Designing an antibody against a DprA winged helix domain

The binder covers a mostly helical surface of the target, where nonpolar side chains lie among charged and polar ones and a loop presents a tryptophan. The target is a DprA winged helix domain-containing protein from an unclassified Boseongicola, and the sequence may be just one domain of it.

Target sequence: MDALDALEIATAYLRAAAPEFTVKDFSMNTGLNLDLATVTLDALASIGALEAGVGKGWDRSYVIKNRPSQRHGSF

Starting antibody Fv: VH: QVQLVQSGAEVKKPGASVKVSCKASGYNFTEFMIHWVRQAPGQRPEWMGWIFPENGNTKYSQKFQDRVNLTRDTSASTVFMELINLRFEDTAIYYCIRESLSRPWGQGTLVTVSS VL: EIVLTQSPLSLPVTLGQPASISCRSSQDLVHVFGINFLNWFQQRPGQSPRRLIYKNNRRVSGVPDRFSGSGSGTDFTLRISRVEAEDIGVYYCMQTLQNPYTFGQGTRLEIK

Predicted complex (target, then binder):
Amino acid sequence: MDALDALEIATAYLRAAAPEFTVKDFSMNTGLNLDLATVTLDALASIGALEAGVGKGWDRSYVIKNRPSQRHGSF
Amino acid sequence: QVQLVQSGAEVKKPGASVKVSCKASGYNFTEFMIHWVRQAPGQRPEWMGWIFPENGNTKYSQKFQDRVNLTRDTSASTVFMELINLRFEDTAIYYCIRESLSRPWGQGTLVTVSS
Amino acid sequence: EIVLTQSPLSLPVTLGQPASISCRSSQDLVHVFGINFLNWFQQRPGQSPRRLIYKNNRRVSGVPDRFSGSGSGTDFTLRISRVEAEDIGVYYCMQTLQNPYTFGQGTRLEIK
């Protein structure tokens, strides 16, 4: 397998991330580009792990609703 | 208006290094990731890496990882690309690119490596 | 790394006629929501490239609606419904799913 997929990367980030963060905060720590980061975080919001807040682009924010407990991709 | 203005053309000998600057204006410099891409004559563009100006974090293509260094000066709203141990095949136009919806590119910097 | 193969490499067209450019990827570019991380860039003569299409089928603001992207997975197409003189240039596909990001070889669009 090449690189970890974006969902696995996001799960690892969320274990210790601040309760609220932006796409910029996420990308600075994960290296995912703007489009990929936003799609990944929105997917997690769609399943209730995050709540999408206000803002666009790099300033779009998210609140953690269901923090992952370990590195298995579970929510 | 977003602008990325790059430093002028360079002529270098094999084994030398080059440092290309990219000065940004028209937006909040630290908010956007900056990529570097080069295009050699007759070749497809190659992605070299990115830098996030706020914290200086970088990621490099494995091809360039041992020879490229991306840095920034936030007070000057400028990113720099340094490539060391230049070879003839490093002759290319080097571009900085802002990571945003439109992805504006700088005007390009021709680096020519010749003996 | 993901290899992108464009065809044709040279595309002569008549003004007012449609044009299509193919990009084939060595690996799936699909991600969540069925979104494909394939971009199209246009480089007009003497200019820096600009992005036309992102996420396969989304136009960047200000790009004319005669440009559209389609396809999924490994096969992608950029279509120009009515070619205009300002469309002369080189078109590149680029994937942004996986590092290193990679480009196609380019397709040179020329007016007959």

All structures and outcomes here are computed, not measured, with binding judged by how a model scores each variant's interface. Numbering runs sequentially along each chain, without an antibody scheme. Each round starts from the best design so far and is compared with it.

What does light-chain p.His31Phe, in CDR-L1, do? Predicted binding is improved, and the swap is kept. Histidine lies against the target's Leu36, while phenylalanine also reaches Ala3, Val39 and Thr40. Light-chain Tyr101 settles against the target's Asn33, although light-chain Val32 leaves Leu7. A nonpolar ring probably suits this largely hydrophobic patch better than a polar one.

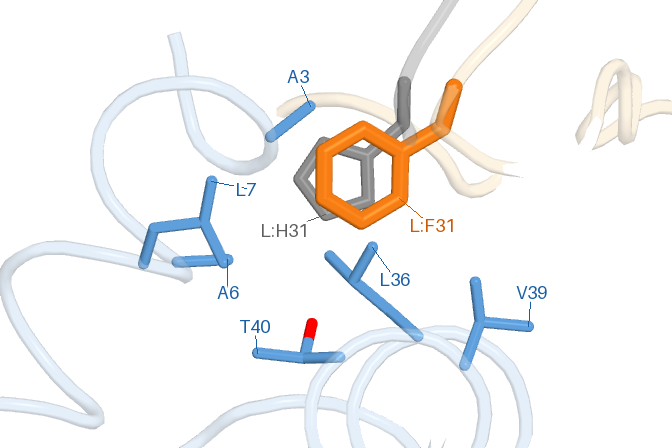
Light-chain p.His31Phe near the target's Ala3, Leu36, Val39 and Thr40, with the old side chain gray, the new one orange and target residues blue. In every panel, a dashed line is a polar contact in that particular model; the text counts only contacts that most of the models share.

How does heavy-chain p.Asn55Phe, in CDR-H2, fare? It ranks lower and is dropped. Both side chains rest on the target's Met28, so the ring finds no new partner. The contacts alone do not explain the loss.

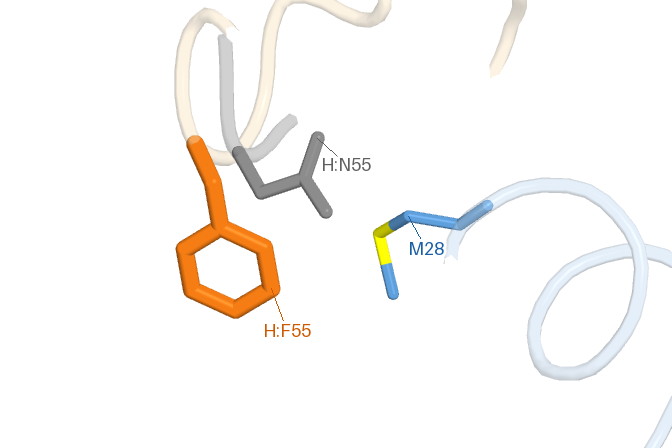
Heavy-chain p.Asn55Phe beside the target's Met28.

What comes of light-chain p.Phe33Leu, in CDR-L1? Predicted binding is essentially unchanged, and phenylalanine stays. Leucine keeps the contacts with the target's Asp42 and Ala43 but gives up Ser46, which suggests that the ring's extra reach matters little here.

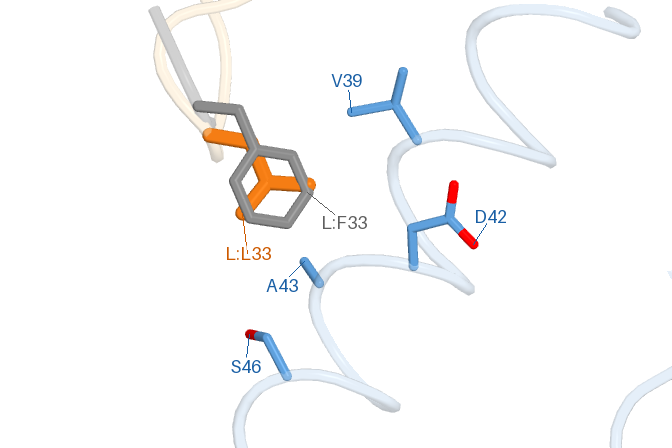
Light-chain p.Phe33Leu with the target's Val39, Asp42, Ala43 and Ser46.

And light-chain p.Phe37Ala, further along the same loop? This swap is expected to hurt badly and is discarded. Phenylalanine covers the target's Asp35, Leu36 and Val39, whereas the alanine variant cannot be placed on the target with confidence. A lone methyl group probably leaves too much of that space empty.

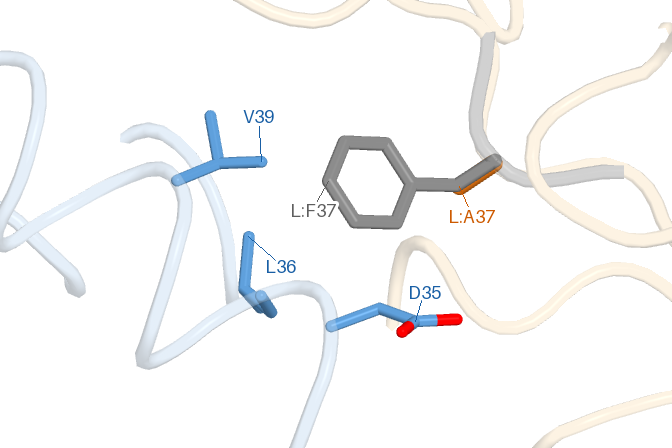
Light-chain p.Phe37Ala, laid onto the earlier design's pose, with the target's Asp35, Leu36 and Val39.

What happens with light-chain p.Phe31Ser? The variant is predicted to bind far worse, so Phe31 remains. The ring sits against the target's Ala3, Leu36, Val39 and Thr40, and with serine no dependable pose emerges. Together with the histidine comparison, this points to a need for nonpolar bulk.

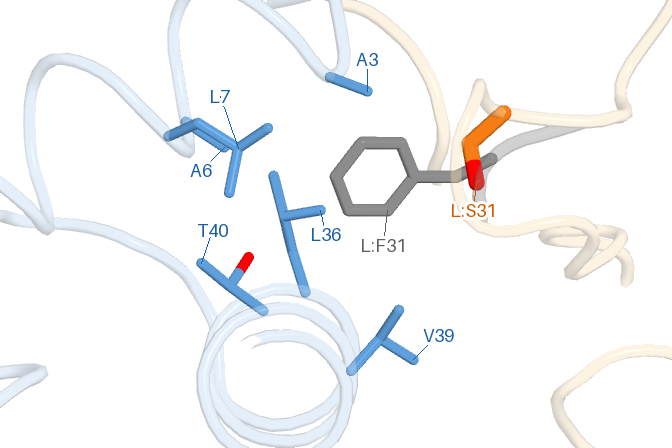
Light-chain p.Phe31Ser with the target's Ala3, Leu36, Val39 and Thr40.

Next door, what does light-chain p.Val32Phe do? It is superior by the score and is carried forward. Valine's steady contact is the target's Ala43, but phenylalanine spans Ala3, Leu7, Val39, Thr40 and Ala43. Light-chain Phe31 trades the target's Thr40 for Asp2, and light-chain Leu97 loses Ala3. The likely gain is buried hydrophobic surface, as the ring bridges two helical stretches of the target.

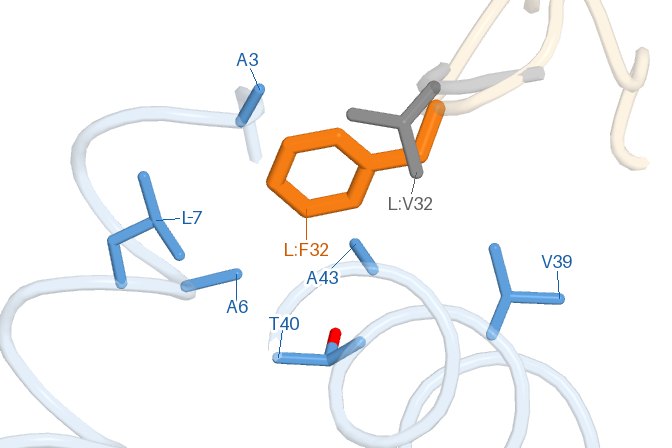
Light-chain p.Val32Phe among the target's Ala3, Leu7, Val39, Thr40 and Ala43.

How do heavy-chain p.Leu101Trp and light-chain p.Phe37Met and p.Thr96Asn perform together? The variant ranks far lower, and the set is rejected. Beforehand, Leu101 in CDR-H3 has no stable target contact, Phe37 covers the target's Asp35, Leu36 and Val39, and the backbone of Thr96 in CDR-L3 hydrogen-bonds to the target's Asn33. Afterward the pose is too uncertain to read, and this round cannot single out a cause.

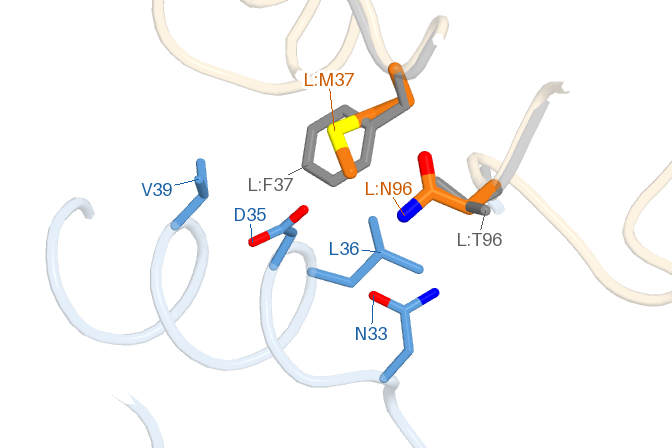
Light-chain p.Phe37Met and p.Thr96Asn, laid onto the earlier design's pose, with the target's Asn33, Asp35, Leu36 and Val39.

What is the effect of light-chain p.Phe32Lys? Predicted binding is sharply reduced, and the swap is dropped. Of the ring's target partners, lysine retains only Ala43, and light-chain Phe31 and Leu97 return to their earlier contacts. A flexible, charged side chain seems a poor match for this nonpolar surface.

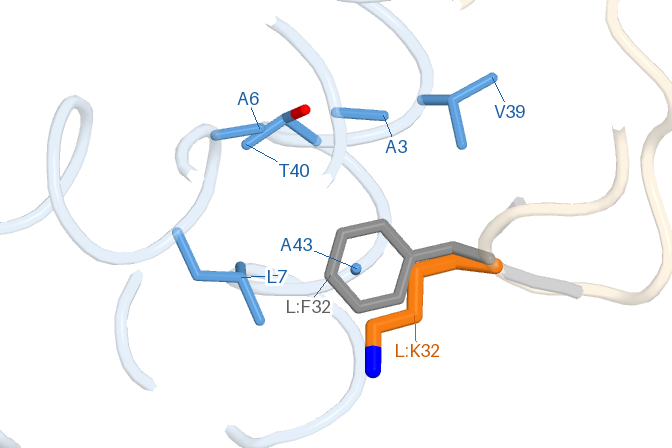
Light-chain p.Phe32Lys with the target's Ala3, Leu7, Val39, Thr40 and Ala43.

What about heavy-chain p.Glu54Asp and p.Asn55Leu with light-chain p.Phe32Gly? The combination is far inferior by the score and is set aside. Both heavy-chain positions still touch the target's Met28, and Asp54 preserves the salt bridge to its Lys24. Glycine, however, only grazes the target's Val39, while light-chain Phe31 loses Asp2 and light-chain Phe33 loses Val39 and Asp42. The missing ring is the likeliest cause, though it is not isolated here.

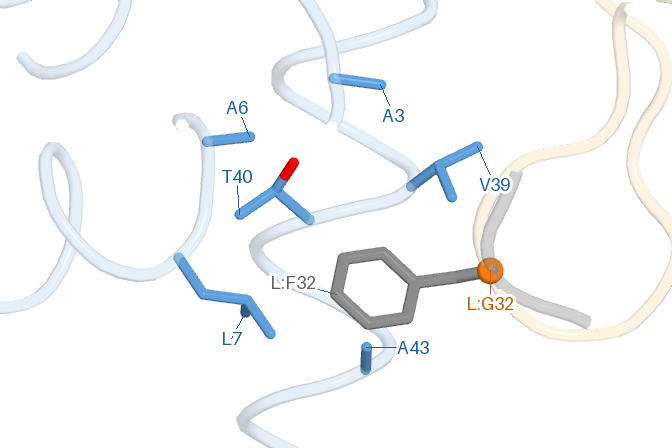
Light-chain p.Phe32Gly with the target's Ala3, Leu7, Val39, Thr40 and Ala43.

Where do heavy-chain p.Phe52Asn and p.Ser100Asp with light-chain p.Phe37Met lead? They are expected to help, and all three are kept. In CDR-H2, Phe52 lies against the target's Lys24, Ser27, Met28 and Trp58, whereas Asn52 touches Met28 and hydrogen-bonds to its backbone. In CDR-H3, Ser100 only brushes the target's Leu34, while Asp100 rests against Trp58. Met37, long and nonpolar, holds the target's Asp35 and Leu36 but releases Val39.

Nearby heavy-chain contacts shift too. Phe32 gains the target's Lys24 and Leu34, and Met33 moves from Trp58 to Met28. Glu54 loses its salt bridge to Lys24, while Glu31 now has one and escapes the like charge of the target's Asp59. This rearrangement may explain the gain, but no single swap can claim it.

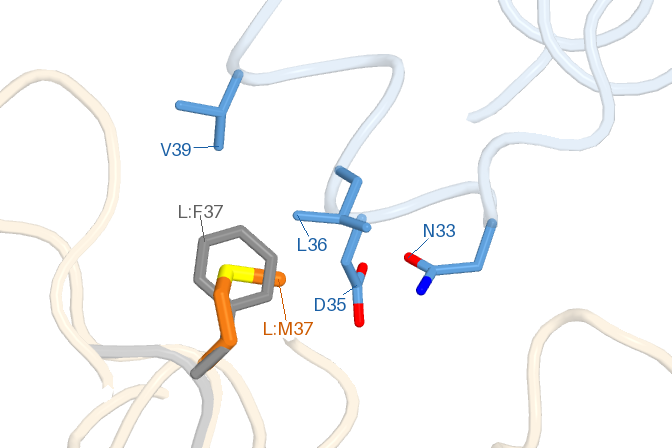
Light-chain p.Phe37Met with the target's Asn33, Asp35, Leu36 and Val39.

How do heavy-chain p.Glu31Met and p.Asp100His with light-chain p.Tyr54Phe compare? The variant is predicted to bind much worse and is not kept. Originally, Glu31 in CDR-H1 pairs with the target's Lys24, Asp100 meets Trp58, and framework Tyr54 skims Asp35. The new pose is unreliable. Methionine cannot form the salt bridge, which may contribute, but the other swaps could matter as well.

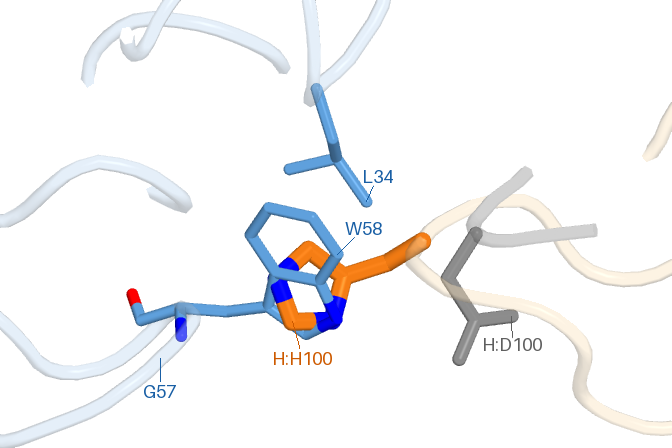
Heavy-chain p.Asp100His, laid onto the earlier design's pose, with the target's Leu34, Gly57 and Trp58.

What does the reversion light-chain p.Phe32Val do in this setting? It ranks lower, so phenylalanine stays. Valine makes only glancing contact with the target's Val39 and Ala43, abandoning Ala3, Leu7 and Thr40. Light-chain Phe33 also loses Val39, though heavy-chain Met33 picks up the target's Gly31. Valine is nonpolar but apparently too short.

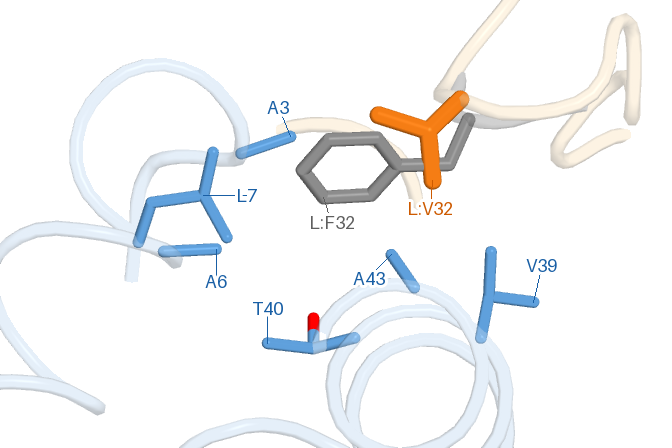
Light-chain p.Phe32Val with the target's Ala3, Leu7, Val39, Thr40 and Ala43.

And light-chain p.Phe32Glu? Predicted binding is reduced, and the swap is discarded. Glutamate holds the target's Val39 and Ala43 but misses Ala3, Leu7 and Thr40, and heavy-chain Met33 again gains Gly31. Since both charges rank below phenylalanine, lost nonpolar coverage is the probable common cause.

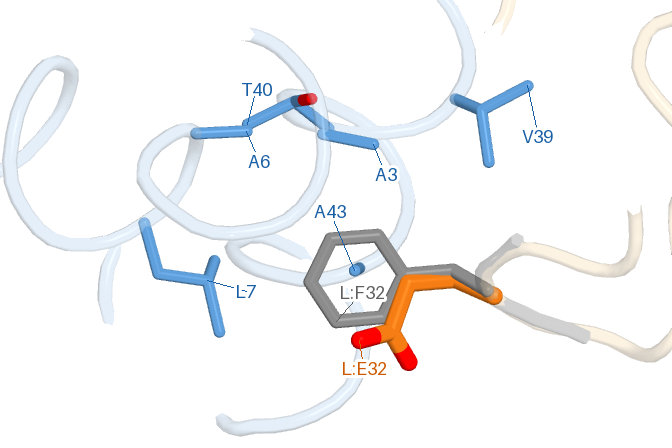
Light-chain p.Phe32Glu with the target's Ala3, Leu7, Val39, Thr40 and Ala43.

What follows from heavy-chain p.Glu31Pro and p.Asn52Asp with light-chain p.Tyr54Val? The set is expected to hurt greatly and is rejected. Before the swaps, Glu31 pairs with the target's Lys24, Asn52 bonds to the Met28 backbone, and Tyr54 lightly touches Asp35. Afterward no trustworthy pose is found. Proline removes a charge and restricts the backbone, and aspartate lacks asparagine's side-chain hydrogen-bond donor, but the effects cannot be separated.

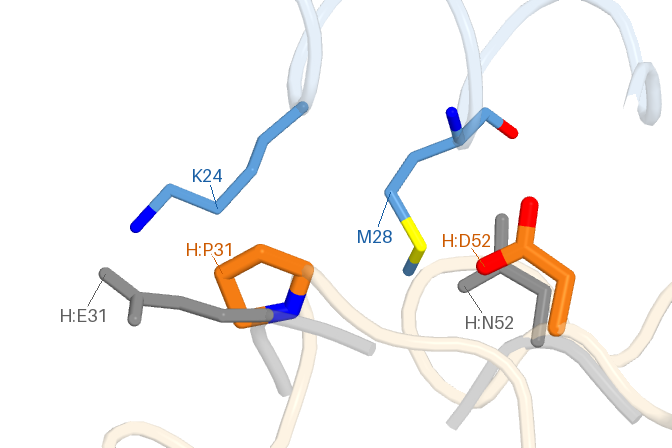
Heavy-chain p.Glu31Pro and p.Asn52Asp, laid onto the earlier design's pose, with the target's Lys24 and Met28.

How do light-chain p.Asn36Ser, p.Thr96Asn and p.Gln98Ser fare? The variant is predicted to bind better, and all three are kept. Position 36, in CDR-L1, has no lasting target contact either way. In CDR-L3, Asn96 retains threonine's backbone bond to the target's Asn33 and adds a hydrogen bond to Asp35. Gln98 leans on the target's Met1, whereas Ser98 hydrogen-bonds to its backbone. Light-chain Lys55 gains a bond to the target's Thr38 and contact with Val39, and light-chain Phe31 touches Asp2. The added hydrogen bonds plausibly help, though credit belongs to the set.

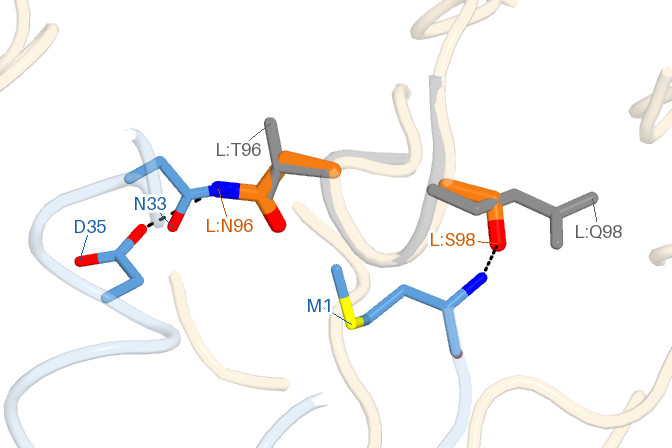
Light-chain p.Thr96Asn and p.Gln98Ser with the target's Met1, Asn33 and Asp35.

That design is the best overall, ranking far above the start with a confidently predicted interface. It carries heavy-chain p.Phe52Asn and p.Ser100Asp, and light-chain p.His31Phe, p.Val32Phe, p.Asn36Ser, p.Phe37Met, p.Thr96Asn and p.Gln98Ser.

Final sequence: VH: QVQLVQSGAEVKKPGASVKVSCKASGYNFTEFMIHWVRQAPGQRPEWMGWINPENGNTKYSQKFQDRVNLTRDTSASTVFMELINLRFEDTAIYYCIREDLSRPWGQGTLVTVSS VL: EIVLTQSPLSLPVTLGQPASISCRSSQDLVFFFGISMLNWFQQRPGQSPRRLIYKNNRRVSGVPDRFSGSGSGTDFTLRISRVEAEDIGVYYCMQNLSNPYTFGQGTRLEIK

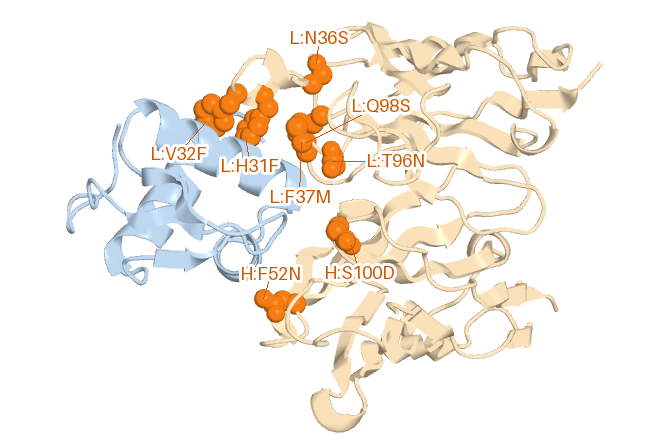
The whole final complex, with the target pale blue, the binder pale orange and side chains that differ from the start as orange spheres.

The predictions most clearly favor phenylalanines at light-chain 31 and 32, covering the target's Ala3, Leu7, Leu36, Val39, Thr40 and Ala43. Light-chain 37 appears to need a sizeable nonpolar side chain, either phenylalanine or methionine, while light-chain 33 accepts phenylalanine or leucine. Around this core, with evidence only from grouped swaps, they favor polar partners: light-chain Asn96 for the target's Asn33 and Asp35, light-chain Ser98 for its Met1 backbone, heavy-chain Asn52 for its Met28 backbone, heavy-chain Glu31 for its Lys24, and heavy-chain Asp100 beside its Trp58.

The predictions disfavor serine at light-chain 31, small or charged residues at light-chain 32, alanine at light-chain 37, and phenylalanine at heavy-chain 55. Tryptophan at heavy-chain 101 is also suspect, because both swaps that accompany it later appear in higher-ranking designs.